The target was a bacterial BRO family protein.

Target sequence: MDKKRIAQIKEQFDLVIHSDETARVEFWYARELMLLLGYGRWENFDKAIARAMESCETSGVEVSDHFREVTKMIETGKGARRPIKDCCICRGSIRCLR

Starting nanobody, numbered sequentially along the chain: QVQLVESGGGLVQAGGSLRLSCAASGSISSFLLTGWYRQAPGKERELVAAINSRGRTQYADSVKGRFTISRDNAKNTVYLQMNSLKPEDTAVYYCNFAGFGYRGGDYYGYSYWGKGTPVTVSS

Co-folded model of the target and the binder:
């Protein structure tokens, strides 16, 4: 991966970042990052998230300050909604994904 | 399957304006990110402008203040208003829609690209 491609990916991250003004935190949803990073299946990306959490623990970083599991309700097309698992990844924790 | 229909490209004099449109056909219930990229001969494709589902925008430095991206959610359409055009804006412009869908029990990500619309800015 050359530096130009990495810069393009970082630019896209800025476009999908979310803000929680009450907590004064910026974060990403893992599924949205999965799309930008080219992972094809959630199961595989979920494993990458787990490895990032382990890396944070090894580095002495509090995992719950950077990662929070959430459940989102999505519409499935016939007025039905379904819970789907996701994860909030706080800004600054992205280096643990590496 | 979604198809993107681009329009509005063409030949224009420097200082002129063009408005590009990209309509997504087919079933798009939502999107994460949509926008415009361009590729000039001998160069890599670059981001020009993008807008997310909440209206947040981002622009390449070379187009800030001259280009405006907007969208019409009801029509699944994204627009690029290009003002004060320069010869260096000459390129093929591509639209992109990326987001998520649900089908057959699967919640999946997608990324669709248009075929491109040429823009030529003469001096």
């Amino acid at each position: 991966m050359d530096k130009k491609r990495i810069a393009q990916i970082k630019e896209q991250f800025d476009l999908v970042i979310h803000s929680d003004e009450t907590a004064r935190v910026e974060f990403w949803y893992a599924r949205e990052l999965m799309l930008l990073l080219g992972y094809g299946r959630w199961e595989n990306f979920d494993k990458a998230i787990a490895r990032a959490m382990e890396s944070c623990e090894t580095s002495g970083v509090e995992v719950s300050d950077h990662f929070r599991e959430v459940t989102k309700m999505i519409e499935t097309g016939k007025g039905a909604r379904r819970p789907i698992k996701d994860c909030c990844i706080c800004r600054g924790s992205i280096r643990c994904l590496r | 399957q979604v198809q993107l229909v681009e329009s509005g490209g063409g030949l224009v004099q420097a200082g002129g304006s063009l408005r590009l449109s990209c309509a997504a056909s087919g079933s798009i219930s939502s999107f994460l990110l949509t926008g415009w990229y361009r590729q000039a001969p001998g160069k890599e494709r670059e981001l020009v402008a993008a807008i997310n589902s909440r209206g947040r925008t981002q622009y390449a430095d070379s187009v800030k203040g001259r280009f405006t991206i907007s969208r019409d959610n009801a029509k699944n359409t994204v627009y690029l208003q290009m003002n004060s055009l320069k010869p260096e804006d000459t390129a093929v412009y591509y639209c992109n829609f990326a987001g998520f869908g649900y089908r057959g029990g699967d919640y999946y990500g997608y990324s669709y690209w248009g075929k491109g619309t040429p823009v030529t800015v003469s001096s």

All structures and binding effects described here were computed, and would need experiments to confirm them.

The first design, p.Phe100Trp/p.Gly105Glu in CDR3, was expected to be a much weaker binder than the starting nanobody. Phe100 had rested against target Arg31, Glu32 and Leu35, while Gly105 had grazed target Arg82. The variant could not be placed reliably on the target, so crowding by the larger ring and lost glycine flexibility were only possible explanations. The starting nanobody remained the current lead.

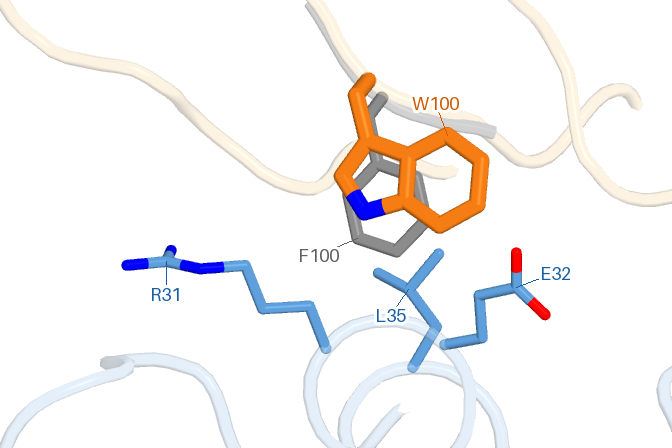
The p.Phe100Trp change, with the old side chain gray, the new one orange, and target Arg31, Glu32 and Leu35 blue. The close-ups each come from a single predicted structure, whose polar contacts are dashed; a bond that most other predictions lack is treated as absent in the text.

With p.Leu32Met/p.Gly109Gln, predicted binding was reduced. In CDR1, Met32 kept leucine's contacts with target Val16 and Glu32 and added Leu35 and Leu36. In CDR3, where glycine had only brushed target Leu35, Gln109 lay against target Met34 and Leu35 and hydrogen-bonded to the Tyr39 backbone. These added contacts did not explain the decline.

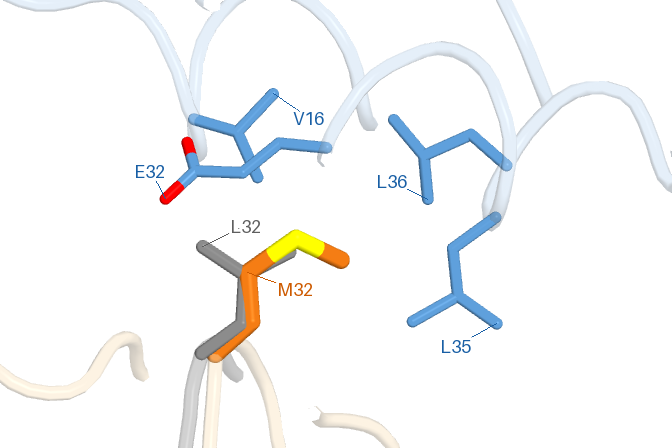
The p.Leu32Met change beside target Val16, Glu32, Leu35 and Leu36.

The CDR3 pair p.Tyr102Val/p.Tyr107Phe was predicted to diminish binding sharply. Tyr102 had covered target Ile74, Thr76 and Arg82, hydrogen-bonding to the arginine, and Tyr107 had met target Arg31, Ile74 and Ile84. No dependable binding arrangement emerged. Losing the ring at 102, either hydroxyl, or some combination could have been responsible.

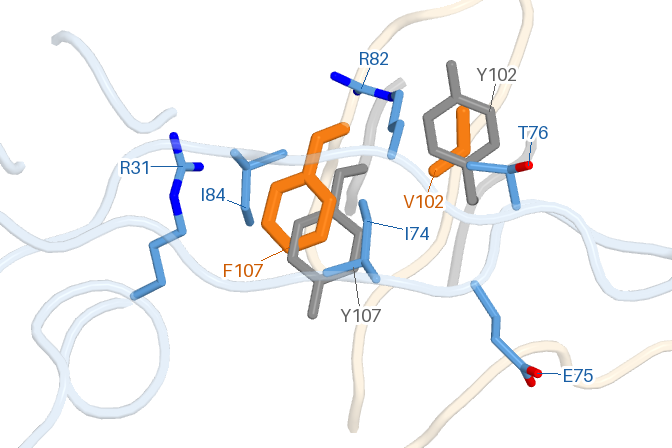
The p.Tyr102Val/p.Tyr107Phe changes near target Arg31, Ile74, Thr76, Arg82 and Ile84.

Design p.Tyr102Arg/p.Tyr107Phe was expected to reduce affinity greatly, and its position on the target was uncertain. Arginine put a positive charge where tyrosine had touched target Arg82, which suggested repulsion. However, the change at 107 was shared with the previous design and could have contributed to both results.

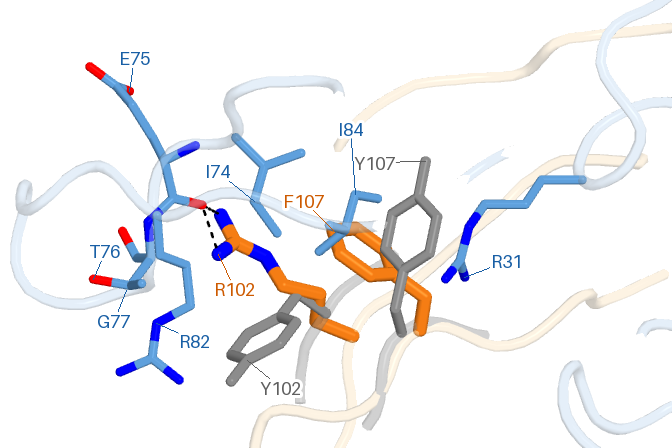
The p.Tyr102Arg/p.Tyr107Phe changes among target Arg31, Ile74, Thr76, Arg82 and Ile84.

For p.Leu32Pro/p.Gly105Pro, predicted binding was severely reduced. Leu32 had leaned on target Val16 and Glu32, and Gly105 had sat near target Arg82, but the new contacts could not be assigned. Proline restricts the backbone and lacks an amide hydrogen, so it may have distorted CDR1, CDR3 or both.

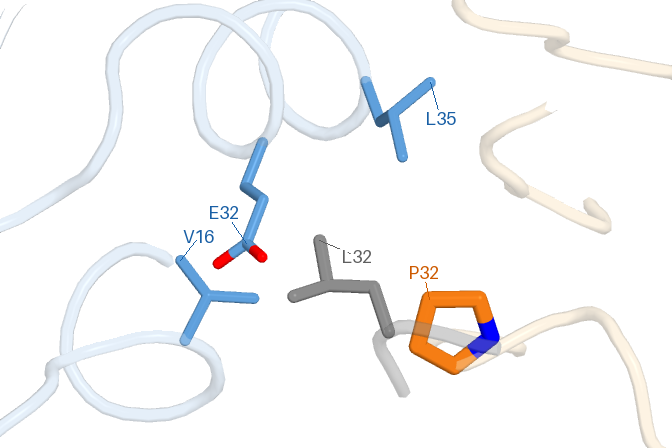
The p.Leu32Pro change with target Val16, Glu32 and Leu35.

Combining p.Ala50Phe/p.Phe100Leu gave a design expected to be a far weaker binder. A bulky ring replaced a CDR2 alanine that just reached target Leu15, while CDR3 lost its ring against target Arg31, Glu32 and Leu35. Without a trustworthy model of the complex, crowding at 50 could not be distinguished from poorer packing at 100.

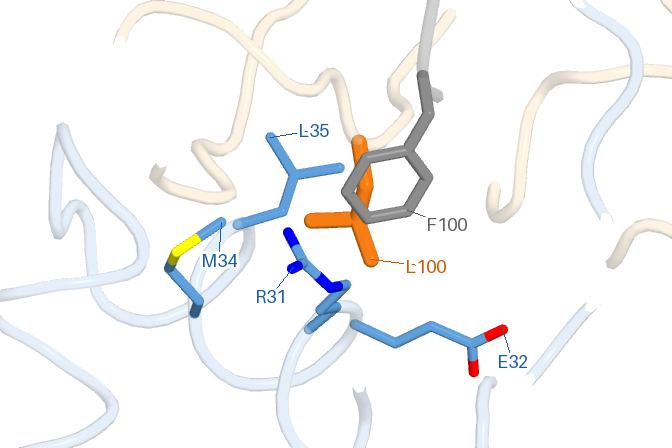
The p.Phe100Leu change, overlaid on the current lead's pose, with target Arg31, Glu32, Met34 and Leu35.

The changes p.Phe100Pro/p.Tyr102Phe were predicted to diminish binding substantially. Proline removed the ring facing the target helix around Glu32, and phenylalanine removed the hydroxyl near target Arg82. No convincing placement was found. A third steep decline involving Phe100 suggested that it mattered, although it had never been changed alone.

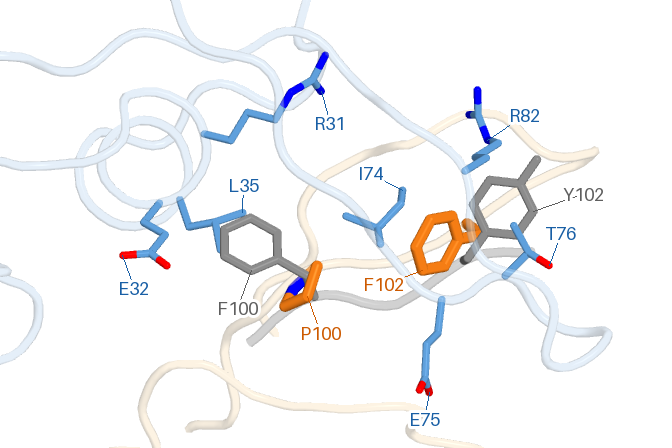
The p.Phe100Pro/p.Tyr102Phe changes beside target Arg31, Glu32, Leu35, Ile74, Thr76 and Arg82.

Design p.Leu33Thr/p.Tyr102Leu was expected to reduce affinity. Thr33 in CDR1 still touched target Leu15, though with a smaller, more polar side chain. Leu102 retained target Ile74 and Thr76 but gave up both packing and hydrogen bonding with Arg82, which bonded to the binder's Gly105 backbone instead. Thinner packing at either changed site was a plausible cause.

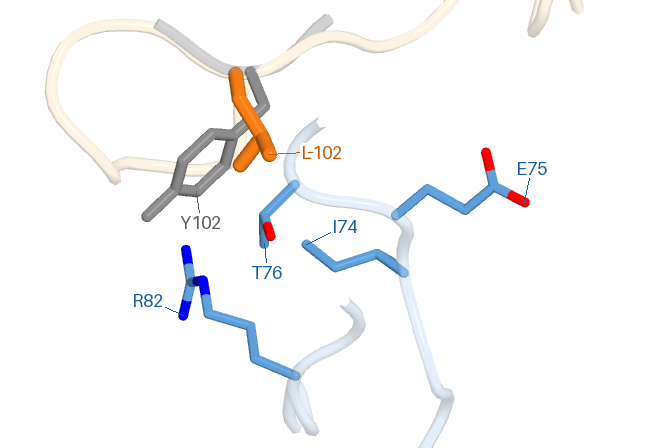
The p.Tyr102Leu change near target Ile74, Glu75, Thr76 and Arg82.

With p.Asn52Ser/p.Ala98Lys, predicted binding was improved, and this design became the current lead. Ser52 in CDR2 preserved asparagine's hydrogen bond to the target Leu15 backbone and also nestled against that residue. Lys98 in CDR3 lay against target Leu35, which alanine had scarcely reached, probably using its long hydrocarbon stem. Elsewhere, binder Leu32 gained target Leu35 and binder Arg54 gained target Val16, although Tyr102 lost its hydrogen bond to target Arg82. Closer packing from either change may have explained the gain.

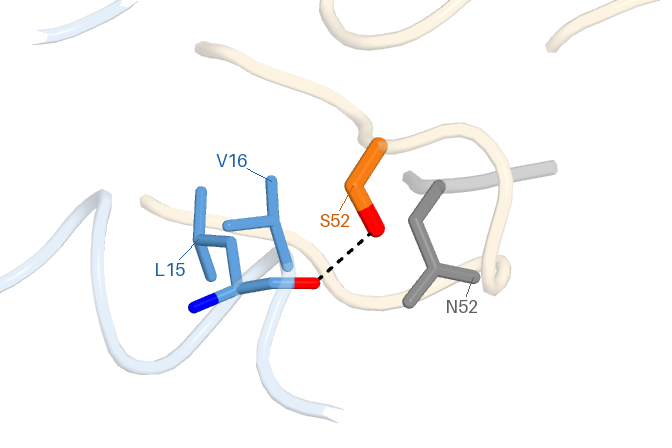
The p.Asn52Ser change with target Leu15 and Val16.

Adding p.Gln58Lys/p.Tyr110Phe was expected to enhance affinity. In CDR2, Gln58 had hydrogen-bonded to target Glu11 and Gln12; lysine instead formed a salt bridge with Glu11 while staying against Leu15. CDR3 position 110 only skimmed target Leu35 with either ring. The charge pairing therefore seemed the likelier cause, though it was not tested alone. Both changes joined Ser52 and Lys98 in the current lead.

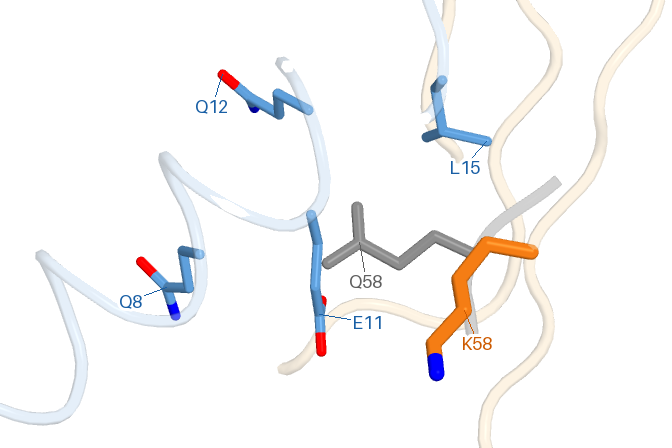
The p.Gln58Lys change beside target Gln8, Glu11, Gln12 and Leu15.

On that background, p.Leu32Val/p.Gly99Asp was expected to be a much weaker binder. Leu32 had spanned target Val16, Glu32, Leu35 and Leu36, whereas the shorter valine missed Val16 and Leu36. Asp99 in CDR3, like glycine, hardly met target Leu35. Binder Asp106 also came close to target Glu43, and binder Ser29 lost its hydrogen bond to the target Glu75 backbone. Lost packing and repulsion between the acids may both have contributed.

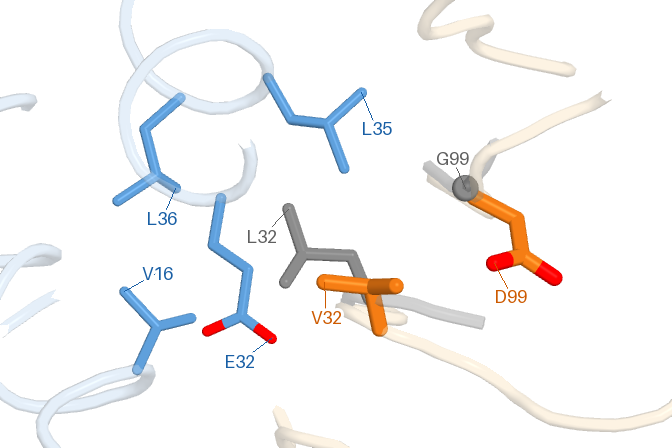
The p.Leu32Val/p.Gly99Asp changes among target Val16, Glu32, Leu35 and Leu36.

For p.Phe100Glu/p.Tyr102Gly, predicted binding was greatly reduced. Glu100 formed a salt bridge with target Lys72 but left Arg31, Glu32 and Leu35. Gly102 merely grazed target Glu75, with none of tyrosine's hold on Ile74, Thr76 and Arg82. A new charge pair apparently could not replace the broad surfaces of the aromatic rings.

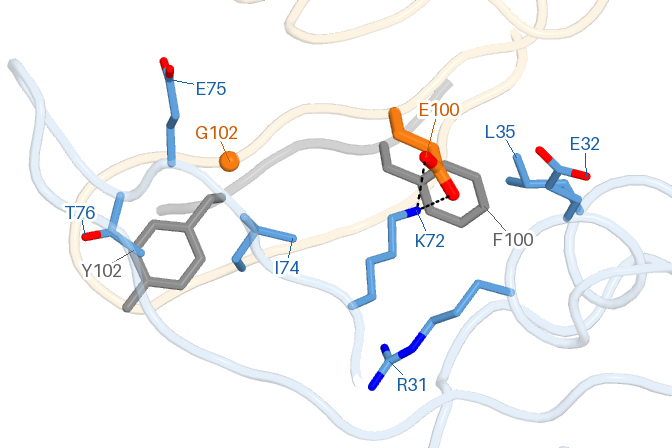
The p.Phe100Glu/p.Tyr102Gly changes near target Arg31, Glu32, Leu35, Lys72, Ile74, Glu75 and Thr76.

The pair p.Arg54Trp/p.Gly105Tyr was predicted to diminish binding. Trp54 in CDR2 stayed against target Val16 and His18 but lacked arginine's hydrogen bond to His18. Position 105, previously without a stable contact, bonded through its backbone to target Arg82. Binder Ser52 lost its packing against target Leu15 and Val16, suggesting that the bulky tryptophan may have disturbed its neighbors.

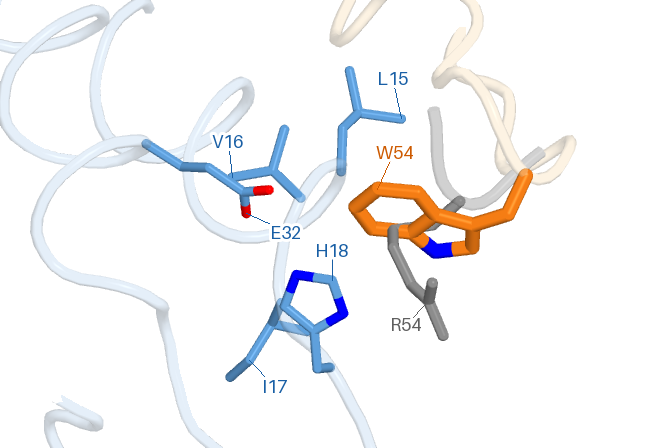
The p.Arg54Trp change with target Leu15, Val16, Ile17, His18 and Glu32.

After p.Ser29Thr/p.Arg54Asn, predicted binding was essentially unchanged, and the current lead was kept. Thr29 in CDR1 lost serine's hydrogen bond to the target Glu75 backbone. Asn54 traded arginine's contacts for hydrogen bonds to the backbone of target Val16 and Ile17, and binder Arg56 also engaged Ile17. The gains and losses may have cancelled.

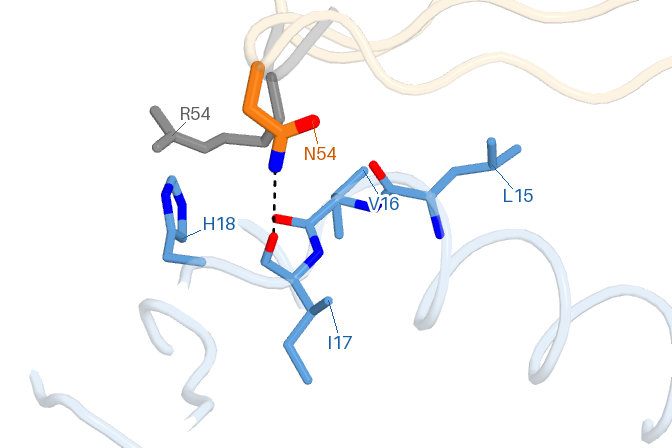
The p.Arg54Asn change beside target Leu15, Val16, Ile17 and His18.

Design p.Leu33Tyr/p.Arg54Phe was expected to be a weaker binder. Tyr33 met target Gln12 and Leu15 just as leucine had. Phe54 covered target Val16 and His18 without the hydrogen bond, while binder Leu32 lost target Leu35 and binder Ser52 lost target Val16. New bonds from binder Arg56 to the target backbone evidently did not compensate. Together with the tryptophan and asparagine results, this suggested that position 54 benefited from hydrogen bonding.

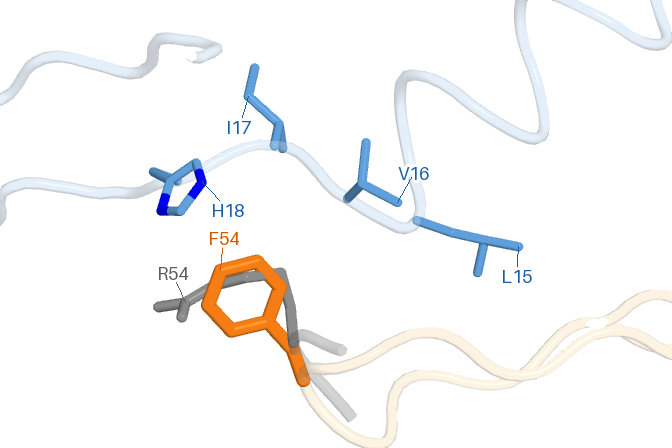
The p.Arg54Phe change near target Leu15, Val16, Ile17 and His18.

Introducing p.Phe100Leu/p.Phe110Ala was expected to reduce affinity steeply. Leu100 made only glancing contact with target Arg31, where phenylalanine had covered Arg31, Glu32 and Leu35, and binder Lys98 lost target Leu36. Position 110 remained at the fringe of target Leu35. Leucine probably made a poor substitute for the flat ring at 100, although Phe110 might also have supported the loop.

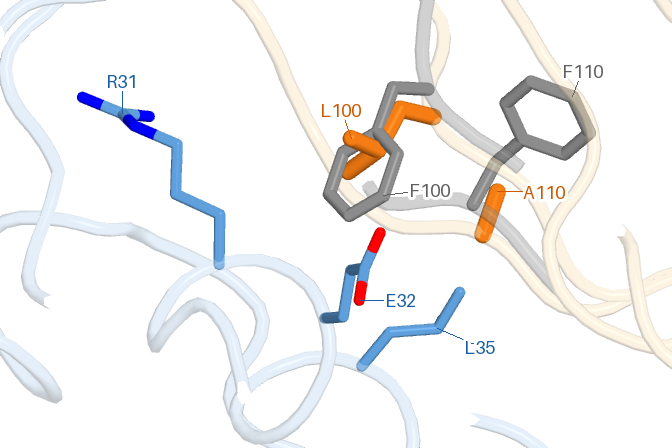
The p.Phe100Leu/p.Phe110Ala changes with target Arg31, Glu32 and Leu35.

The best design overall carried p.Asn52Ser/p.Gln58Lys/p.Ala98Lys/p.Tyr110Phe. It was expected to be a much stronger binder than the starting nanobody, and its interface was modelled with moderate confidence.

Final sequence: QVQLVESGGGLVQAGGSLRLSCAASGSISSFLLTGWYRQAPGKERELVAAISSRGRTKYADSVKGRFTISRDNAKNTVYLQMNSLKPEDTAVYYCNFKGFGYRGGDYYGFSYWGKGTPVTVSS

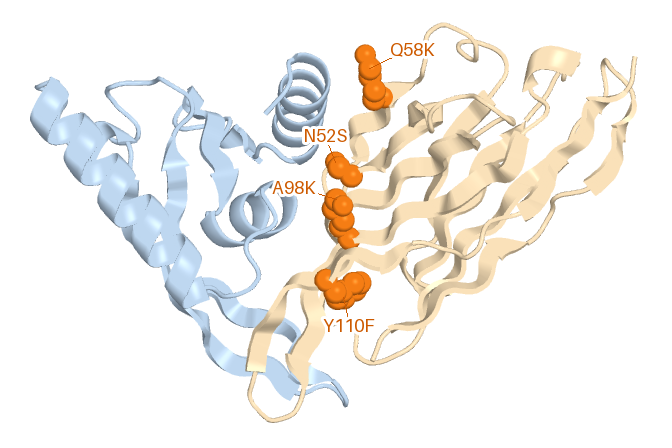
The final complex, with the target pale blue, the binder pale orange and side chains that differ from the start as orange spheres.

Because changes always came in pairs, preferences at single positions remained inferences. The predictions favored aromatic residues in the binder's CDR3: Phe100 against the target helix at Arg31, Glu32 and Leu35, and Tyr102 and Tyr107 against the strands around target Ile74. They also favored leucines at binder positions 32 and 33, and the long side chain of Lys98, over the nonpolar patch of target Leu15, Val16, Leu35 and Leu36. In CDR2, they favored a small hydrogen-bonding residue at 52, arginine or asparagine at 54, and a positive charge at 58 facing target Glu11. They argued against replacing Phe100 or Tyr102, shortening Leu32, introducing prolines into the contact loops, and placing a large aromatic ring at 54.